# Edits to a nanobody designed against desampylase

The target was desampylase from Pyrococcus furiosus.

Target sequence: MPSSSKSDFSFSTLIIPQHYLRAILKVVSSSSVEVCGFLFGKENRVLKVRFIRNRLNSPVEFEMDPEEMLKALEEAEQENLEVVGIFHSHIACPPIPSGKDLEGMKRWPVIWLIVNEKGEYKAWILSEKNKISEVKIVVE

Starting nanobody (VHH) sequence, numbered sequentially like the target: EVQLLESGGGEVQPGGSLRLSCAASGFTISNLLLSWYRQAPGKQREWVSVIYPGGSTDYAESVKGRFTISRDNAKNTLYLQMSSLRAEDTAVYYCTSVSLRRLPGLESLLYWGQGTLVTVKP

The predicted pose of the binder on its target:
Amino acid sequence: MPSSSKSDFSFSTLIIPQHYLRAILKVVSSSSVEVCGFLFGKENRVLKVRFIRNRLNSPVEFEMDPEEMLKALEEAEQENLEVVGIFHSHIACPPIPSGKDLEGMKRWPVIWLIVNEKGEYKAWILSEKNKISEVKIVVE
Amino acid sequence: EVQLLESGGGEVQPGGSLRLSCAASGFTISNLLLSWYRQAPGKQREWVSVIYPGGSTDYAESVKGRFTISRDNAKNTLYLQMSSLRAEDTAVYYCTSVSLRRLPGLESLLYWGQGTLVTVKP
Repeated sequence: MPSSSKSDFSFSTLIIPQHYLRAILKVVSSSSVEVCGFLFGKENRVLKVRFIRNRLNSPVEFEMDPEEMLKALEEAEQENLEVVGIFHSHIACPPIPSGKDLEGMKRWPVIWLIVNEKGEYKAWILSEKNKISEVKIVVE
Repeated sequence: EVQLLESGGGEVQPGGSLRLSCAASGFTISNLLLSWYRQAPGKQREWVSVIYPGGSTDYAESVKGRFTISRDNAKNTLYLQMSSLRAEDTAVYYCTSVSLRRLPGLESLLYWGQGTLVTVKP
């Protein structure tokens, strides 16, 4: 069975430590702009969260600062971690992918954790047929 | 054995054009995130452009409209077409390859080339 490239996009769950989820939600609740970053870890298990500056500084869209992104990836490499997913926030919207999010998911074909200022959160993945599926979140 | 090798740098007059190439060996660049960075003498490394696995591209504001990133999967090569060059574009240009997950035959998330010098005469 091809073990790495196909199975990474078929995970039905995202495992995230409670303290990381709480940290993301706390930052999001006090931000006037979309917050974003990486979920680093192994397979579907989050081991480290890295916030990345939103270079657009916008309440309706995000774009990771490329220099912070590269630095974060270098750090993950040194720690032997993978990109499990990406997170970003919505303001005044449910945690469901927008049209812009769909384009972003094609660029970053990993698990997407979307959160909002009301503390709602959901995770999503884009299949090879460009169909969106919800990923179950297991908080530990 | 995994290598990214830049070429195409050189001296050029202001307003001129150059095409940089980044040839990959030991792995396939399709479906990878690929970027160009540059570093001028005495300055911090600066992001220039990215091409995503899905083919979308983006550029630093300072080069937007003048530089074009592309890739040729058949030749396993990333390109940066530079036009309307200015003195401030003088730098060593590096390509990078990022795998979002570890893939067979790729042992690192991030690979760098050794760089190619572009000099735009004052």

All structures and binding changes described here were computational predictions, not experimental observations.

(1) The first mutant carried S108G in the binder's CDR3, where Ser108 had hydrogen-bonded to target Glu77. The edit was predicted to be neutral, and the starting design remained the parent. Glycine only grazed Glu77, and the pose shifted, bringing binder Trp47 and Val50 onto target Leu70. The serine's bond was probably dispensable or offset by the new packing.

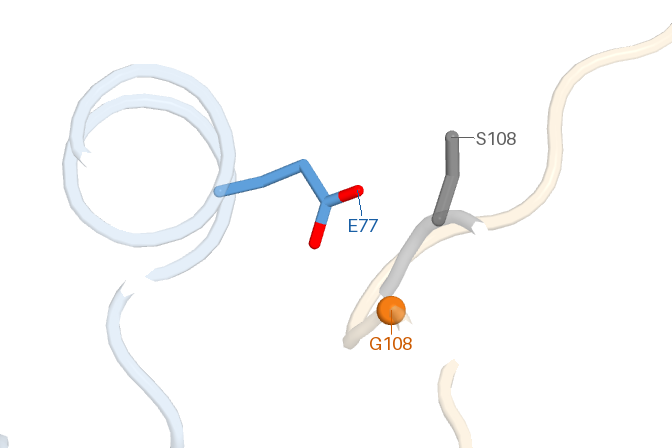
S108G beside target Glu77, with the old side chain in gray, the new residue in orange and the target in blue. The close-ups each come from a single predicted structure, whose polar contacts are dashed; only those that persist from model to model count as bonds in the text.

(2) V98G and E107D were combined in CDR3, where Val98 had rested against target Leu73 and Glu107 had no stable partner. This mutant ranked lower than the parent. Gly98 made no lasting contact, Asp107 barely reached target Glu77, and the salt bridge from binder Arg45 to target Glu74 disappeared. Lost hydrophobic packing was a plausible cause, although the edits were not separated.

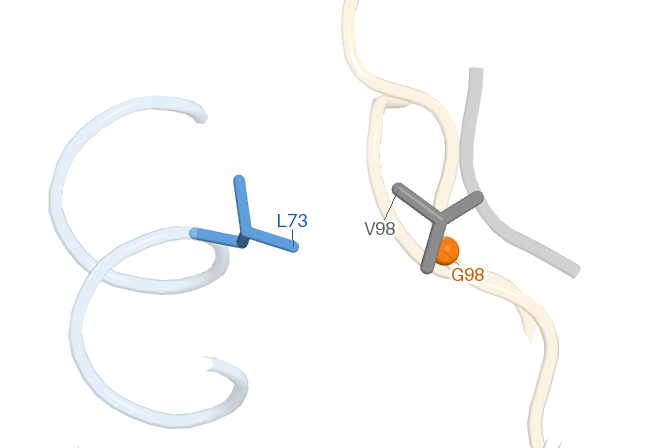
V98G, shown with target Leu73.

(3) S108R put arginine in place of the binder serine that hydrogen-bonded to target Glu77. Predicted affinity was essentially unchanged, and the edit was not kept. Arg108 lay against Glu77 without forming a salt bridge. Together with the glycine result, this suggested that the side chain here mattered little.

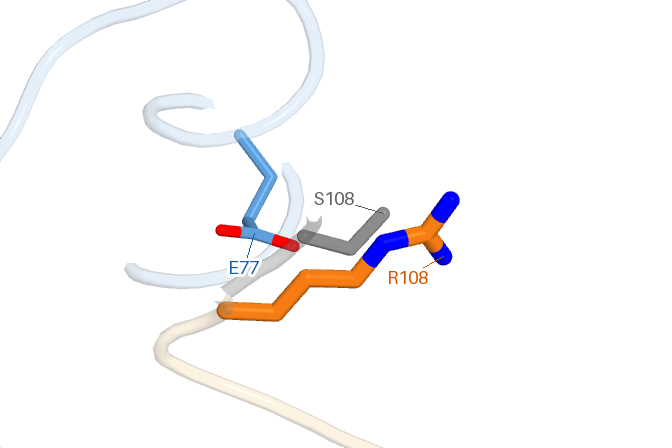
S108R next to target Glu77.

(4) R102N and E107N removed two charges from CDR3. Arg102 had formed a salt bridge with target Glu77 and touched target Glu82, whereas Glu107 had no steady contact. The pair was expected to hurt binding. Asn102 hydrogen-bonded to Glu82, which may have been a poor exchange for an ion pair on this acidic surface, but neither edit was tested alone.

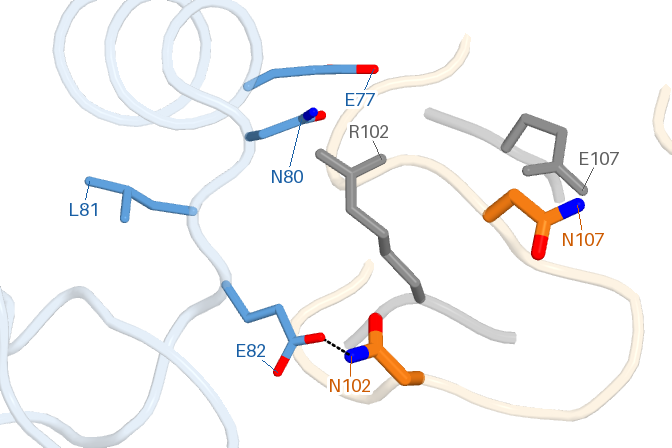
R102N and E107N with target Glu77, Asn80, Leu81 and Glu82.

(5) L110Q changed a CDR3 leucine that had contacted target Leu70 and Glu74. The mutant ranked far higher and became the parent. Gln110 lay against target Glu77, while binder Trp47 and Val50 met target Leu70 and binder Tyr52 met target Met69. A polar amide may have suited the acidic helix better than leucine. The new hydrophobic contacts were unlikely to be the whole explanation, since they had also appeared with S108G.

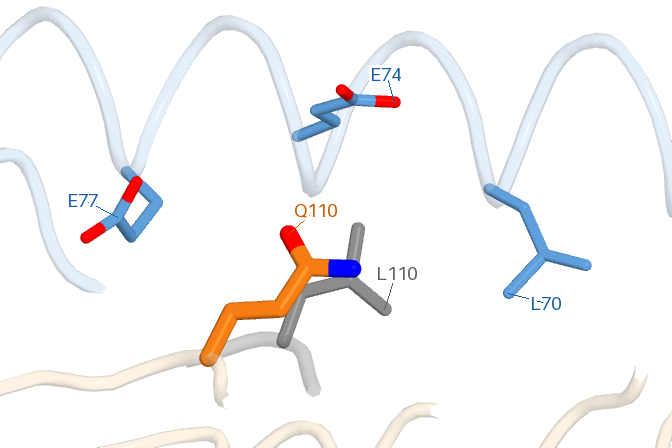
L110Q with target Leu70, Glu74 and Glu77.

(6) V98R introduced a long, cationic side chain where the CDR3 valine had touched target Leu73. By the model, the mutant was about as likely to bind as the parent, which was retained. Arg98 kept that contact, hydrogen-bonded to the Leu73 backbone and formed a salt bridge with target Glu77. Binder Arg45 lost its bridge to target Glu74, however, so gains and losses may have cancelled.

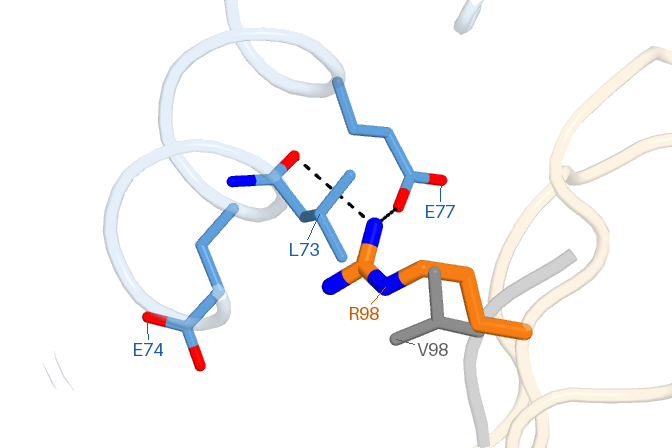
V98R with target Leu73, Glu74 and Glu77.

(7) G54D added a side chain in CDR2, where Gly54 had made no persistent target contact. The edit was predicted to be beneficial and was carried forward with L110Q. Asp54 settled against target Lys106 and Arg107. Its negative charge probably complemented this basic patch, although no salt bridge was evident.

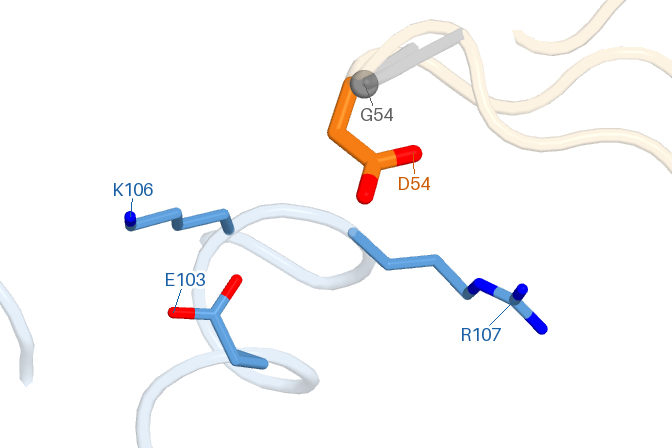
G54D near target Glu103, Lys106 and Arg107.

(8) R102H replaced a CDR3 arginine that, in this parent, only brushed target Asn80 and Glu82. The ranking hardly moved, and arginine was kept. His102 hydrogen-bonded to both residues, while binder Asp54 lost contact with target Lys106. The new bonds may have done little more than replace bonds to water.

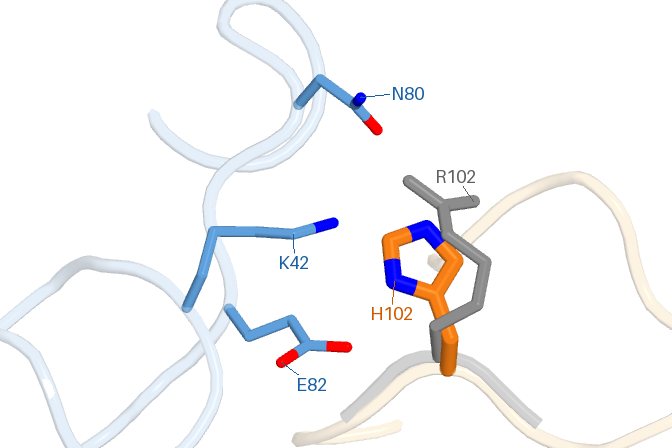
R102H with target Lys42, Asn80 and Glu82.

(9) Y52W enlarged the CDR2 aromatic residue that sat against target Met69, Arg107 and Trp108. Predicted affinity was lower. Trp52 kept the same partners, but binder Leu33 lost target Trp108, and binder Asp54 lost target Lys106 and Arg107. The bulkier ring seemed to displace its neighbors from the target.

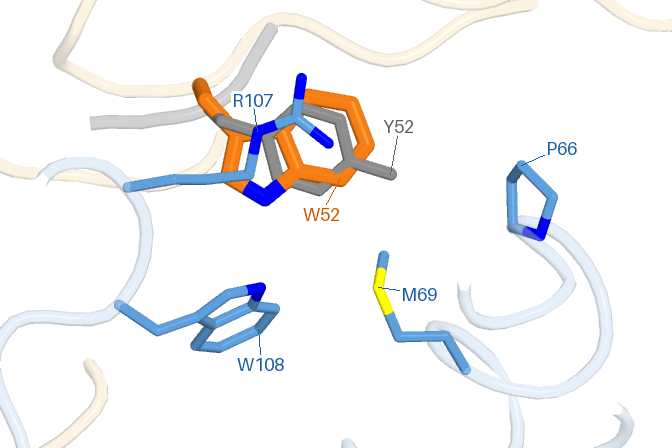
Y52W among target Pro66, Met69, Arg107 and Trp108.

(10) S56Q lengthened a CDR2 residue that had hydrogen-bonded to target Arg107. The edit was expected neither to help nor to hurt and was not adopted. Gln56 touched Arg107 without the hydrogen bond, while binder Asp54 left target Lys106 and formed a salt bridge with Arg107. One polar interaction apparently stood in for another.

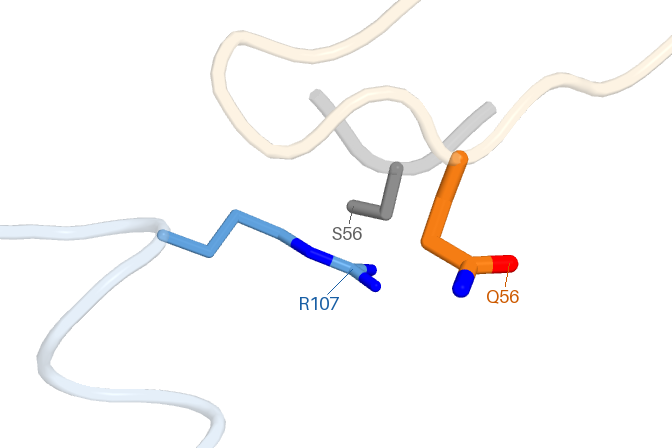
S56Q beside target Arg107.

(11) P53L in CDR2 was paired with V98R in CDR3. Pro53 had scarcely reached target Arg107, and Val98 had contacted target Leu73. The mutant ranked higher, and both edits entered the parent. Leu53 leaned on target Pro109, and Arg98 again bonded to the Leu73 backbone and target Glu77. The earlier neutrality of V98R pointed to the leucine's hydrophobic contact as the source of the gain, but P53L was never tested alone and the parent had since changed.

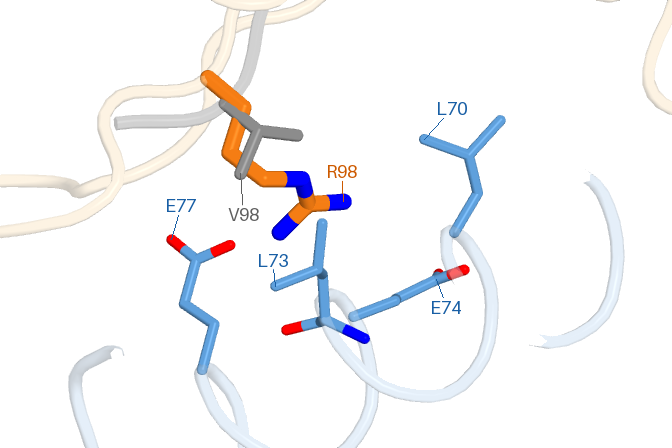
V98R with target Leu70, Leu73, Glu74 and Glu77.

(12) R98Y exchanged the CDR3 arginine, which had touched target Leu73, bonded to its backbone and paired with target Glu77. Predicted affinity was slightly higher, making this mutant the parent. Tyr98 preserved the backbone hydrogen bond and lay against both residues, and binder Leu33 regained a contact with target Trp108 that the previous parent had lacked. Aromatic packing apparently made up for the salt bridge.

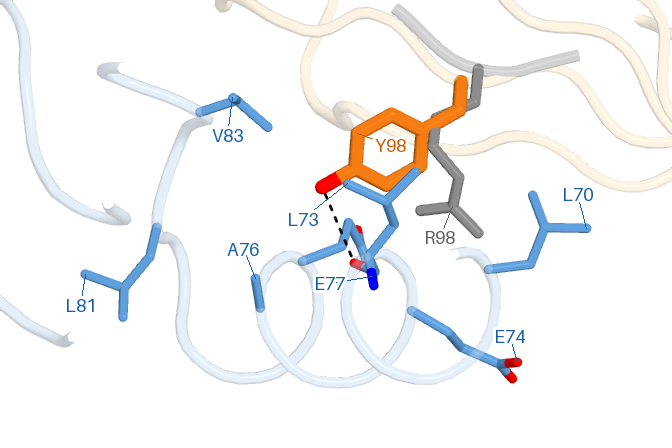
R98Y with target Leu70, Leu73, Glu74, Ala76, Glu77, Leu81 and Val83.

(13) Y98W substituted an indole for the binder tyrosine that contacted target Leu73 and Glu77 and bonded to the Leu73 backbone. The edit was predicted to be deleterious. Trp98 touched target Leu70, Leu73 and Glu74 but made no hydrogen bond, and binder Gln110 lost Glu77. The larger ring probably could not reproduce tyrosine's combination of fit and donor placement.

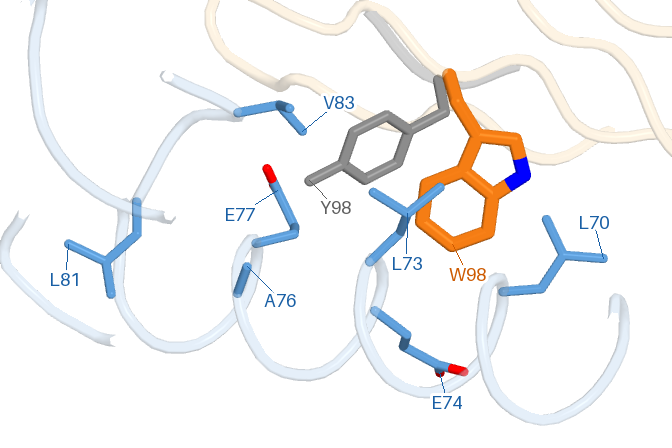
Y98W with target Leu70, Leu73, Glu74, Ala76, Glu77, Leu81 and Val83.

(14) D58M in CDR2 accompanied Q110R in CDR3. Asp58 had formed a salt bridge with target Arg55 and touched target Pro66, while Gln110 had adjoined target Glu77. By the model, this mutant was less likely to bind. Met58 contacted target Arg55, Glu63 and Pro66, and Arg110 met Glu77 without an ion pair. Losing the Asp58 bridge, along with that from binder Arg45 to target Glu74, may have been responsible, though the effects of the edits could not be separated.

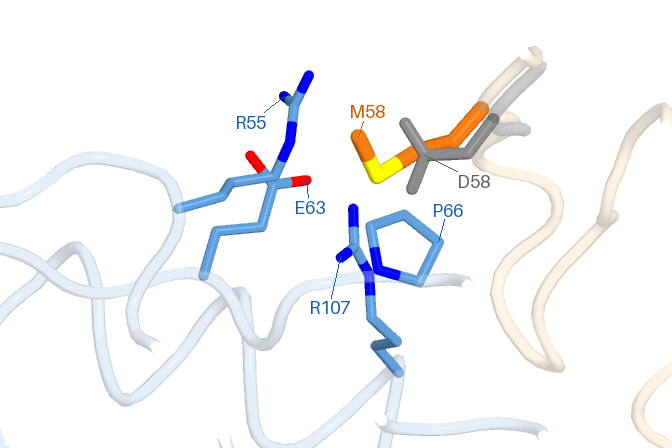
D58M with target Arg55, Glu63, Pro66 and Arg107.

(15) S35W in CDR1 was combined with R101Y in CDR3. Ser35 had grazed target Leu70, while Arg101 had hydrogen-bonded to the backbones of target Glu43 and Val83 and formed a salt bridge with target Glu82. The mutant ranked lower. Trp35 rested on Leu70, displacement of binder Val50 from that residue accompanied it, and Tyr101 bonded only to the backbone of target Pro109. Binder Leu100 also lost its backbone bond to Val83. Either crowding at Leu70 or loss of the arginine's polar network could have accounted for the result.

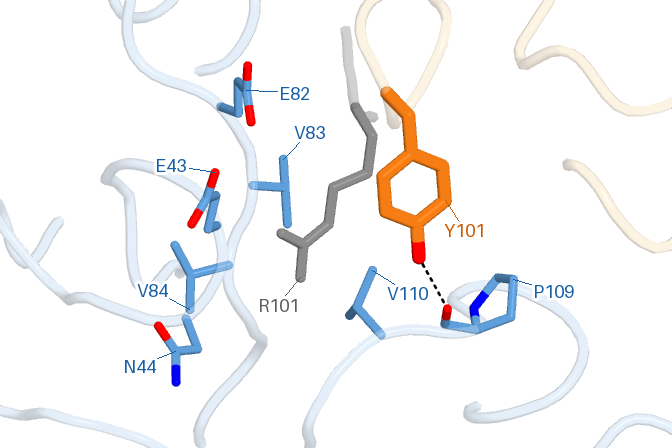
R101Y with target Glu43, Asn44, Glu82, Val83, Val84, Pro109 and Val110.

(16) V50E placed a carboxylate in CDR2, where valine had lain against target Leu70. Predicted affinity was far lower. Glu50 merely skimmed target Met69, binder Trp47 lost its packing against target Glu67 and Leu70, and the bridge from binder Arg45 to target Glu74 broke. The hydrophobic patch probably could not accommodate a charge.

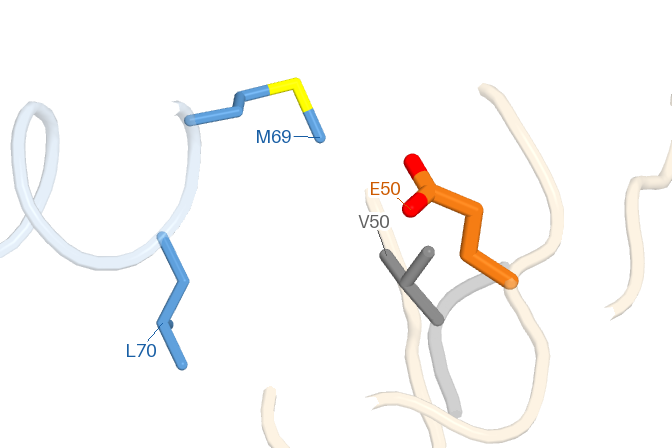
V50E near target Met69 and Leu70.

The best design overall was mutant 12, which carried P53L, G54D, V98Y and L110Q. It ranked far higher than the starting design, and its interface was predicted with confidence.

Final sequence: EVQLLESGGGEVQPGGSLRLSCAASGFTISNLLLSWYRQAPGKQREWVSVIYLDGSTDYAESVKGRFTISRDNAKNTLYLQMSSLRAEDTAVYYCTSYSLRRLPGLESLQYWGQGTLVTVKP

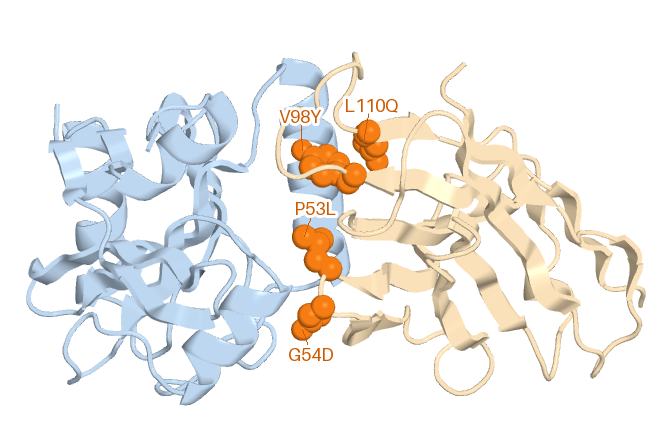
The final complex, with the target in pale blue, the binder in pale orange and the side chains that differ from the start as orange spheres.

Overall, the predictions favored a hydrophobic center, with binder Trp47 and Val50 on target Leu70, Tyr52 on target Met69 and Trp108, Leu33 and Leu100 on the same tryptophan, and Leu53 on target Pro109. Along the target's acidic helix they favored uncharged polar residues: glutamine over leucine at binder position 110 by a wide margin, and tyrosine narrowly over arginine at position 98, where it combined packing with a hydrogen bond to the target backbone.

Around this center, the favored design matched charges, placing binder Asp54 by target Lys106 and Arg107, Asp58 by target Arg55, Arg45 by target Glu74 and Arg101 by target Glu82. Binder positions 56 and 108 tolerated the edits tried, and added polar bonds did not reliably raise predicted affinity. The predictions disfavored a negative charge at binder position 50, tryptophan at 52 or 98, and paired edits that removed the side chain at 98 or gave up existing salt bridges.